The site on this Acinetobacter ribbon-helix-helix CopG domain-containing protein poses a problem of mixed chemistry. Its strands and loops place nonpolar side chains close to acids, lysines and asparagines, so an antibody must cover greasy surface without leaving polar groups buried and unpartnered.

Target sequence: MLRLPVDSEKQLDQLAEKSQRTKSFLAREAISMSIESLAKKYIHENKGLSDMNINPYETLVKFFSTPVNLETESRKSKFIMFSEDGKLFVHNNKDNIRPLSTDEVDNFYKIFKETGSRSPSTYTDVTFNSSYILAAVSHLKEQAII

Starting antibody Fv: VH: QVQLQESGPGLVKPSETLSLTCTVSGFTDTEHIDHWVRQAPGKGLEWLGVIEYDGSTNYNTPFTSRLTISVDTSKNQFSLKLSSVTAADTAVYYCARQEFLALAHWGQGTLVTVSS VL: EIVLTQSPDFQSVTPKEKVTITCRASQSVRPFLHWYQQKPDQSPKLLIKHARLLESGIPSRFSGSGSGTDFTLTINSLEAEDAATYYCQQTNAYPLTFGQGTKLEIK

Folding the sequences together gives this model.
Amino acid sequence: MLRLPVDSEKQLDQLAEKSQRTKSFLAREAISMSIESLAKKYIHENKGLSDMNINPYETLVKFFSTPVNLETESRKSKFIMFSEDGKLFVHNNKDNIRPLSTDEVDNFYKIFKETGSRSPSTYTDVTFNSSYILAAVSHLKEQAII
Amino acid sequence: QVQLQESGPGLVKPSETLSLTCTVSGFTDTEHIDHWVRQAPGKGLEWLGVIEYDGSTNYNTPFTSRLTISVDTSKNQFSLKLSSVTAADTAVYYCARQEFLALAHWGQGTLVTVSS
Amino acid sequence: EIVLTQSPDFQSVTPKEKVTITCRASQSVRPFLHWYQQKPDQSPKLLIKHARLLESGIPSRFSGSGSGTDFTLTINSLEAEDAATYYCQQTNAYPLTFGQGTKLEIK
């Protein structure tokens, strides 16, 4: 049995009365009209999160095949993240274009999953690019992709 | 906000040296990359060259023998000298500052006419 | 040297229409292609960097696409103030080069 919010139940009652249709008919029609959009939203979001847990580097390579303007969290330093030929790059505000290695991204994400740390000092043994990688991961979350 | 302003003589005689200065203000970045671009009347944009804050330069091929770009970081200025000018060098000259490889900030331009 | 060829050279356009300008590079410039707008008697103004990234303060009706050798600038729903000459520029290799320009006029 499906329970609805009070306002939604009242609207459904009014629709049923005015349309001469059962509430059950109208509820099925509403679900039918929406279900494909919901599946697209939640299946894609879950797939993106699953891919990130399996292969973080390749997930970022795929997403950043379209370049994105980003900022680091603490210093608000502007940069562009993009990928080319299966490689991930940072174009920083000093006009340096630097590759990110598979190991530094994957090791960053392993520690980030375990700790949730947003401090660069947590990651100094695995990368000096943690501010860029954090901004990229945060961006994917903000876009509801993962 | 970064601002660029070209200055220099608007009239130069043939065979002489065209000399321009660009003054840059409104910035905090010390590692800048700056360009000269020109546009002959009614024509398109022509890249002349670039200078980095450390004095490193690159010039467009036709200008390598005649063009010198220099920087004076103490004055927030960079300059252009184009020797042995002809009427073909008559153009509006722009200075511009690079951000993320693109020319993000431009001066207003200054017309330089090469005429007797 | 990398040659950039724009098309068309000139286009007269009715307000509210969609406008497409192309830029073809003689060899790959990866995503390092930029678009500029130049209104009469004004300096060029950066619109789009890295082929697709809209510069801050530029209206969202402007967009860019492409990579490699074929690039497109699109203006969705043209406005009167968009009458200008548009240039592409590559920064993949020295010497840096511009396209020859595309002039848009309002009918």
């Amino acid at each position: 049995m499906l329970r609805l919010p009070v306002d939604s139940e009242k609207q459904l009652d009014q629709l049923a009365e005015k349309s001469q249709r059962t509430k059950s008919f109208l509820a099925r029609e509403a679900i039918s009209m929406s279900i494909e959009s919901l599946a697209k939203k939640y299946i894609h979001e879950n797939k993106g999160l699953s891919d990130m847990n399996i292969n973080p580097y390749e997930t970022l390579v795929k997403f950043f095949s379209t370049p994105v303007n980003l900022e680091t969290e603490s210093r608000k330093s502007k940069f562009i993240m993009f990928s080319e030929d299966g490689k991930l790059f940072v174009h920083n505000n000093k006009d340096n274009i630097r590759p990110l290695s598979t190991d530094e991204v994957d090791n960053f994400y392993k520690i980030f999953k375990e700790t949730g740390s947003r401090s660069p000092s947590t990651y100094t043994d695995v990368t000096f690019n943690s501010s860029y990688i954090l901004a990229a991961v945060s961006h994917l979350k903000e876009q509801a992709i993962i | 906000q970064v601002q660029l302003q070209e200055s220099g003589p608007g009239l130069v005689k043939p065979s002489e040296t065209l000399s321009l200065t660009c003054t840059v203000s409104g910035f905090t970045d010390t590692e800048h990359i700056d360009h000269w671009v020109r546009q002959a009347p009614g024509k398109g944009l022509e890249w002349l060259g670039v200078i980095e804050y450390d004095g490193s330069t690159n010039y467009n091929t036709p200008f390598t023998s005649r063009l010198t770009i220099s920087v004076d970081t103490s004055k927030n200025q960079f300059s252009l000298k184009l020797s042995s000018v002809t009427a073909a060098d008559t153009a509006v000259y722009y200075c511009a500052r690079q951000e993320f490889l693109a020319l993000a900030h431009w001066g207003q331009g200054t017309l330089v006419t090469v005429s007797s | 040297e990398i040659v950039l060829t724009q098309s068309p050279d000139f286009q007269s356009v009715t307000p509210k229409e969609k406008v497409t300008i192309t830029c073809r590079a003689s060899q790959s410039v990866r995503p390092f292609l930029h678009w500029y707008q130049q209104k009469p008697d004004q300096s060029p103004k950066l619109l789009i960097k890295h082929a697709r990234l809209l510069e801050s303060g530029i209206p969202s009706r402007f967009s860019g696409s492409g990579s490699g050798t074929d690039f497109t600038l699109t203006i969705n729903s043209l406005e009167a103030e968009d009458a200008a000459t548009y240039y592409c520029q590559q920064t993949n290799a020295y010497p840096l080069t511009f396209g020859q320009g595309t002039k848009l006029e309002i009918k």

Structures and outcomes alike are computed rather than measured, with each change in binding reflecting how a model rates that variant's interface. Numbering is sequential along each chain.

At the start, heavy-chain Phe100 in CDR-H3 lies against target Lys78, Phe79, Ile80, His91, Asn92 and Asn93. Heavy-chain Leu101 also touches His91, and both make backbone hydrogen bonds to target Asp95. Light-chain Phe32, His50 and Leu53 cover a surface that includes target Pro67, Ile80, Phe82 and Ile97. This design is the first lead.

## Step 1: Light-chain 30, 31 and 50

Three light-chain mutations come together: arginine 30 to tyrosine, proline 31 to arginine and histidine 50 to glutamine. Predicted affinity falls sharply, and the starting design stays.

In the current lead, Arg30 rests against target Glu84, which Pro31 only grazes, while His50 touches target Ile80 and Phe82 and hydrogen-bonds to target His91. The variant cannot be placed reliably, so its contacts are unknown, and no single mutation can be blamed.

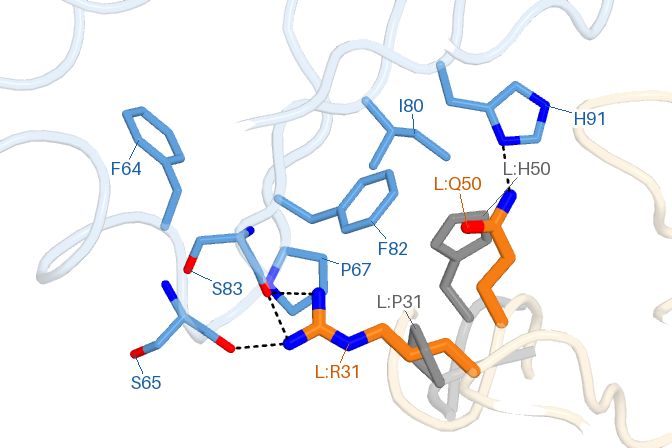
Light-chain histidine 50 to glutamine and proline 31 to arginine, with old side chains gray, new ones orange, and target residues including Pro67, Ile80, Phe82 and His91 blue. Each close-up shows one of several predicted models, with close polar atoms joined by dashes; the text follows the consensus of the predictions, so the two can differ.

## Step 2: Heavy-chain 100, light-chain 50 and 53

Heavy-chain phenylalanine 100 to valine joins light-chain histidine 50 to glycine and leucine 53 to phenylalanine. The set is expected to hurt badly and is dropped.

All three original residues touch target Ile80. Shrinking two and enlarging the third plausibly spoils the fit around it, though no dependable pose emerges to confirm this.

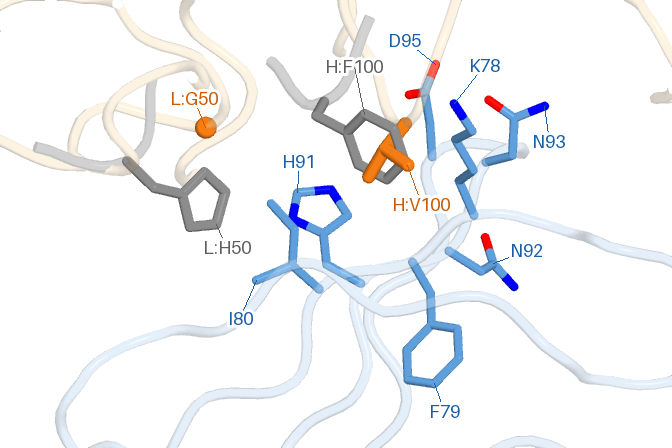
Heavy-chain phenylalanine 100 to valine and light-chain histidine 50 to glycine, near target Ile80, His91 and Asp95.

## Step 3: Light-chain 52

Mutating light-chain arginine 52 to tyrosine is predicted to boost binding, and the variant becomes the current lead.

This CDR-L2 arginine only brushes target Ser65, Thr66 and Pro67, whereas tyrosine settles against Thr66 and Pro67. Aromatic rings often stack well on proline, which may explain the gain. Light-chain His50 also trades its contact with target Phe82 for one with Pro67.

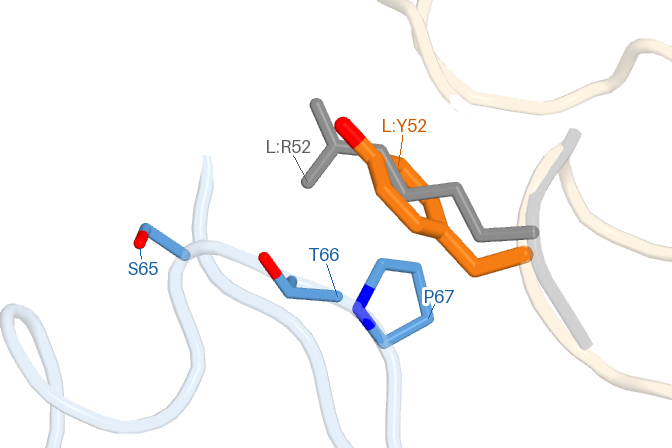
Light-chain arginine 52 to tyrosine, beside target Ser65, Thr66 and Pro67.

## Step 4: Light-chain 93

Light-chain alanine 93 to serine leaves predicted affinity about the same and is not kept. Neither residue at this CDR-L3 position makes lasting contact with the target, so the added hydroxyl probably has nothing there to engage.

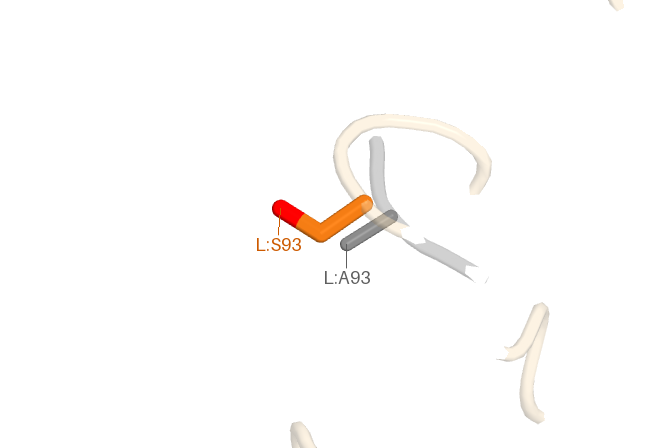
Light-chain alanine 93 to serine, with no target residue close enough to be drawn.

## Step 5: Heavy-chain 101

For heavy-chain leucine 101 to phenylalanine, the predicted effect is strongly negative, so leucine stays.

The ring keeps the contact with target His91 and the backbone hydrogen bond, and adds packing against target Asp95 and Ile97. However, heavy-chain Phe100 loses target Asn92, and light-chain Leu53 loses target Val68. The extra bulk may unsettle the wider interface, a reminder to look beyond the mutated residue.

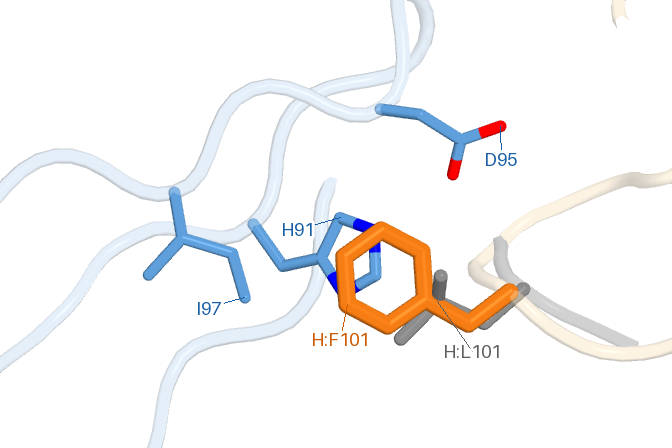
Heavy-chain leucine 101 to phenylalanine, with target His91, Asp95 and Ile97.

## Step 6: Heavy-chain 98

Heavy-chain glutamine 98 to histidine, in CDR-H3, is expected to reduce affinity and is discarded.

Histidine hydrogen-bonds to target Asp95, which glutamine scarcely reaches, but light-chain His50 loses its packing against target His91. The new bond may not repay that loss, since polar groups must shed water to pair.

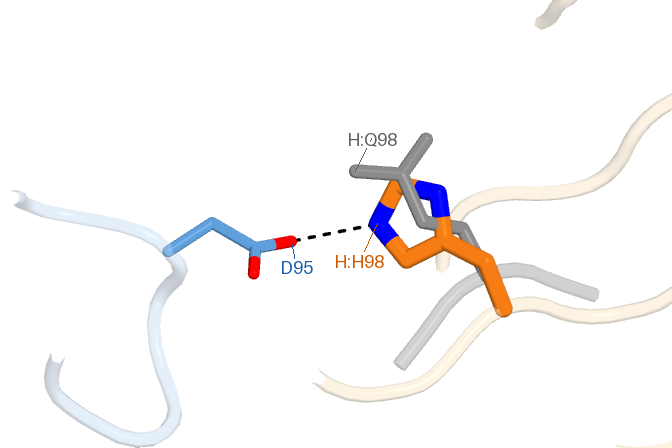
Heavy-chain glutamine 98 to histidine, next to target Asp95.

## Step 7: Heavy-chain 100, light-chain 52 and 53

This step combines heavy-chain phenylalanine 100 to arginine with light-chain tyrosine 52 to valine and leucine 53 to threonine. Predicted affinity falls steeply, and the current lead stands.

The variant has no trustworthy pose. It gives up two contacting rings and the leucine that lies on target Pro67, Val68, Asn69 and Ile80, so lost nonpolar packing is a likely cause.

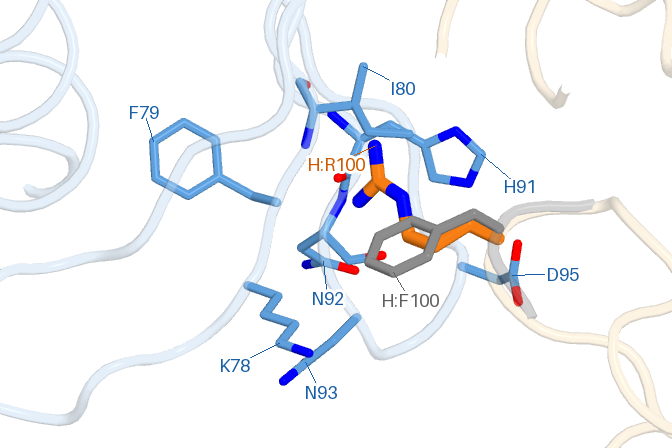
Heavy-chain phenylalanine 100 to arginine, laid onto the earlier design's pose near target Lys78, Ile80 and His91.

## Step 8: Light-chain 30 and 31

With light-chain arginine 30 to lysine and proline 31 to valine, predicted affinity rises. Both CDR-L1 mutations join Tyr52 in the current lead.

Lysine still touches target Glu84 but lacks the salt bridge that arginine forms in the preceding lead. Valine keeps proline's contact with target Phe82 and adds target Pro67, while light-chain His50 loses its packing on target His91. Wider nonpolar coverage may outweigh the losses, but neither mutation is tested alone.

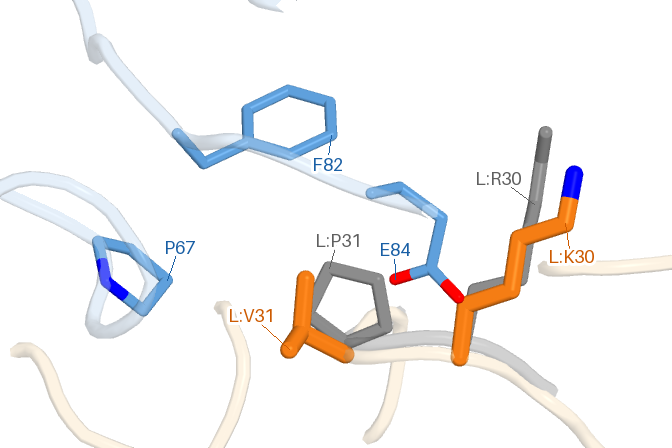
Light-chain proline 31 to valine and arginine 30 to lysine, with target Pro67, Phe82 and Glu84.

## Step 9: Heavy-chain 29

Heavy-chain aspartate 29 to alanine has an essentially neutral predicted effect, and aspartate remains. The mutation removes a CDR-H1 salt bridge to target Lys94 and leaves no steady contact. That bridge seems to contribute little, perhaps because water competes for both charges.

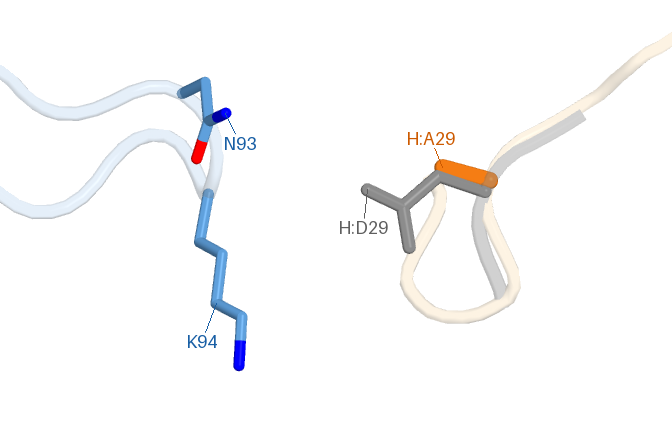
Heavy-chain aspartate 29 to alanine, near target Asn93 and Lys94.

## Step 10: Heavy-chain 31

Heavy-chain glutamate 31 to asparagine is expected neither to help nor to hurt, and the current lead is unchanged. Both side chains merely skim target Lys94, which suggests that this CDR-H1 charge is dispensable.

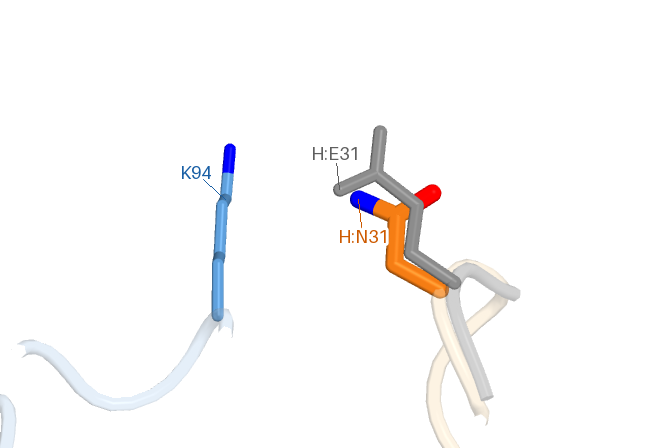
Heavy-chain glutamate 31 to asparagine, beside target Lys94.

## Step 11: Light-chain 52

Light-chain tyrosine 52 to methionine is predicted to diminish binding, so tyrosine stays.

Methionine touches the same target residues, Thr66 and Pro67, and light-chain His50 even regains its packing on target His91. The contacts alone do not explain the loss, though a flat, rigid ring may suit this loop better than a flexible chain.

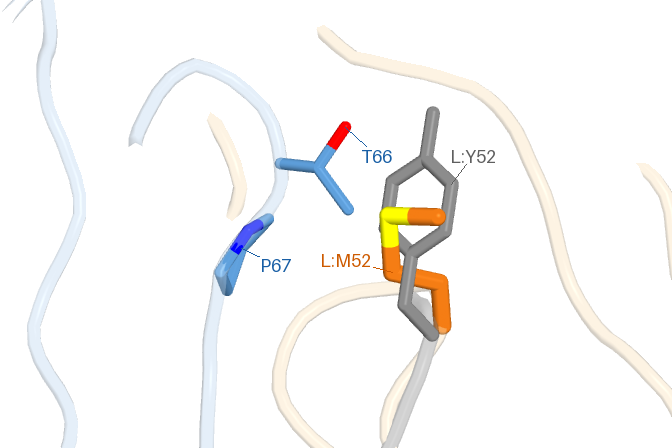
Light-chain tyrosine 52 to methionine, with target Thr66 and Pro67.

## Step 12: Heavy-chain 100

Changing heavy-chain phenylalanine 100 to serine is expected to reduce affinity greatly, and the mutation is rejected.

A small polar side chain is unlikely to fill the space between target Lys78 to Ile80 and His91 to Asn93, and the antibody no longer finds a convincing pose. Unlike steps 2 and 7, this step isolates the loss of Phe100.

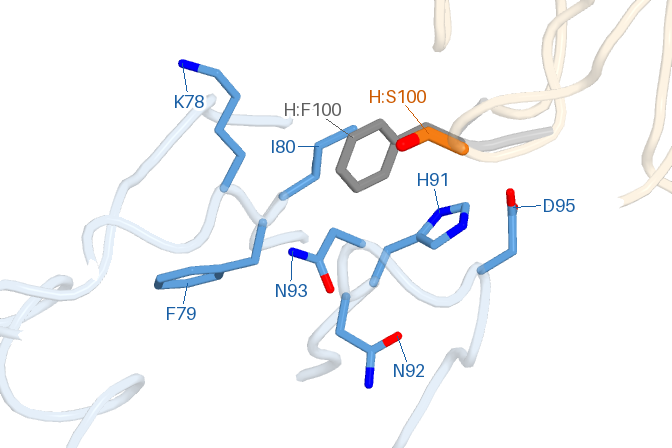
Heavy-chain phenylalanine 100 to serine, laid onto the earlier design's pose among target Lys78, Ile80, His91 and Asn93.

## Step 13: Heavy-chain 98, light-chain 32

Heavy-chain glutamine 98 to lysine is paired with light-chain phenylalanine 32 to tryptophan. The predicted effect is severely negative, and neither is kept.

In the current lead, Gln98 hydrogen-bonds to target Asp95, and Phe32 sits against target Phe82 and Ile97. A buried charge or an oversized ring could be responsible, but the variant's placement is too uncertain to tell.

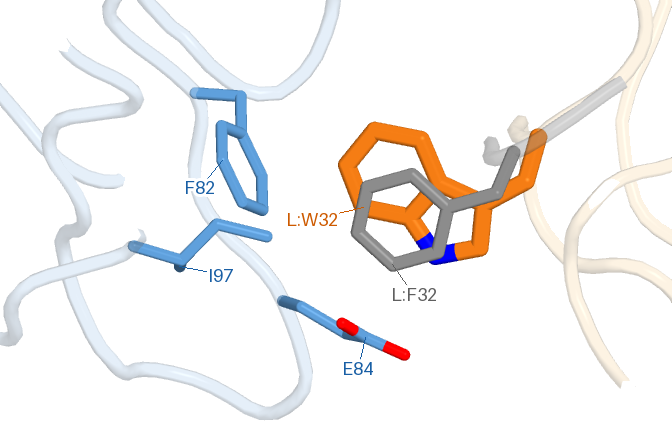
Light-chain phenylalanine 32 to tryptophan, near target Phe82, Glu84 and Ile97.

## Step 14: Heavy-chain 29 and 101, light-chain 49

Heavy-chain aspartate 29 to leucine and leucine 101 to tyrosine accompany light-chain lysine 49 to isoleucine. Together they are predicted to diminish binding greatly, so the current lead holds.

Leu29 forfeits the salt bridge to target Lys94, and framework Ile49 hardly reaches target Ile80, on which lysine rests. Tyr101 keeps leucine's contacts and adds target Ile97, while light-chain His50 gains packing on target Phe82 and His91. As in step 5, a ring at 101 may fit poorly, although its share of the loss is unknown.

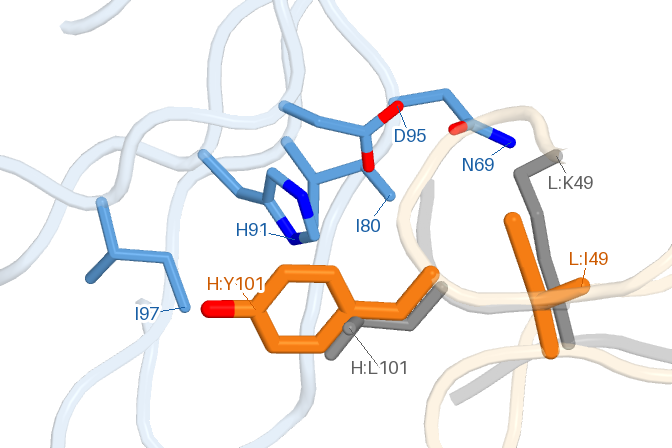
Heavy-chain leucine 101 to tyrosine and light-chain lysine 49 to isoleucine, with target Ile80, His91, Asp95 and Ile97.

## Step 15: Heavy-chain 31, light-chain 30 and 31

Heavy-chain glutamate 31 to asparagine comes with light-chain lysine 30 to arginine and valine 31 to phenylalanine. The trio is expected to enhance affinity and is carried forward.

Light-chain Phe31 keeps target Pro67 and Phe82 and extends to Thr66 and Glu84. Arg30 restores the salt bridge to Glu84, and light-chain His50 again packs against target His91. Heavy-chain Asn31 still only grazes target Lys94 and is neutral alone in step 10, so the gain probably comes from one or both light-chain mutations.

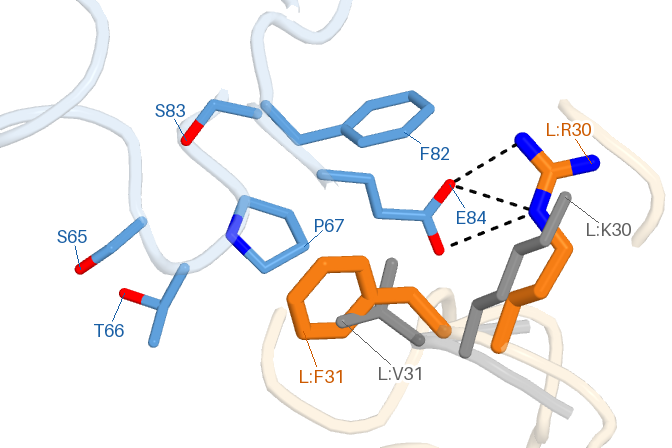
Light-chain valine 31 to phenylalanine and lysine 30 to arginine, with target Thr66, Pro67, Phe82 and Glu84.

## What the predictions favor

The best design overall is the lead from step 15: VH: QVQLQESGPGLVKPSETLSLTCTVSGFTDTNHIDHWVRQAPGKGLEWLGVIEYDGSTNYNTPFTSRLTISVDTSKNQFSLKLSSVTAADTAVYYCARQEFLALAHWGQGTLVTVSS VL: EIVLTQSPDFQSVTPKEKVTITCRASQSVRFFLHWYQQKPDQSPKLLIKHAYLLESGIPSRFSGSGSGTDFTLTINSLEAEDAATYYCQQTNAYPLTFGQGTKLEIK

It differs from the start by heavy-chain Asn31 and light-chain Phe31 and Tyr52. Its predicted affinity is far higher, and its interface is modelled with confidence.

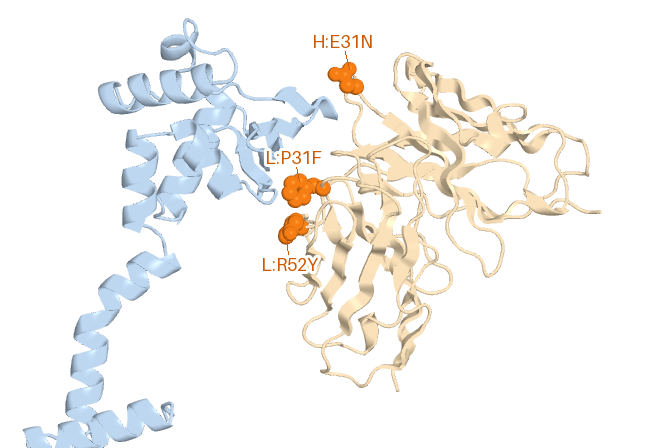
The final complex, with the target pale blue, the antibody pale orange and side chains that differ from the start as orange spheres.

The predictions favor a core of aromatic heavy-chain Phe100 and aliphatic Leu101, both against target His91 and with backbone hydrogen bonds to Asp95. On the light chain, they favor rings at 31 and 52 over target Thr66 and Pro67, alongside Arg30 paired with target Glu84. Light-chain Phe32, Lys49, His50 and Leu53 complete the interface and are sensible to retain, though they are changed only in combinations.

The charges at heavy-chain 29 and 31 appear optional, and light-chain 93 accepts alanine or serine. The predictions argue against removing the ring at heavy-chain 100, adding one at 101, or replacing heavy-chain Gln98 with histidine. At this site, an extra contact seems worthwhile only when the surrounding fit can accommodate it.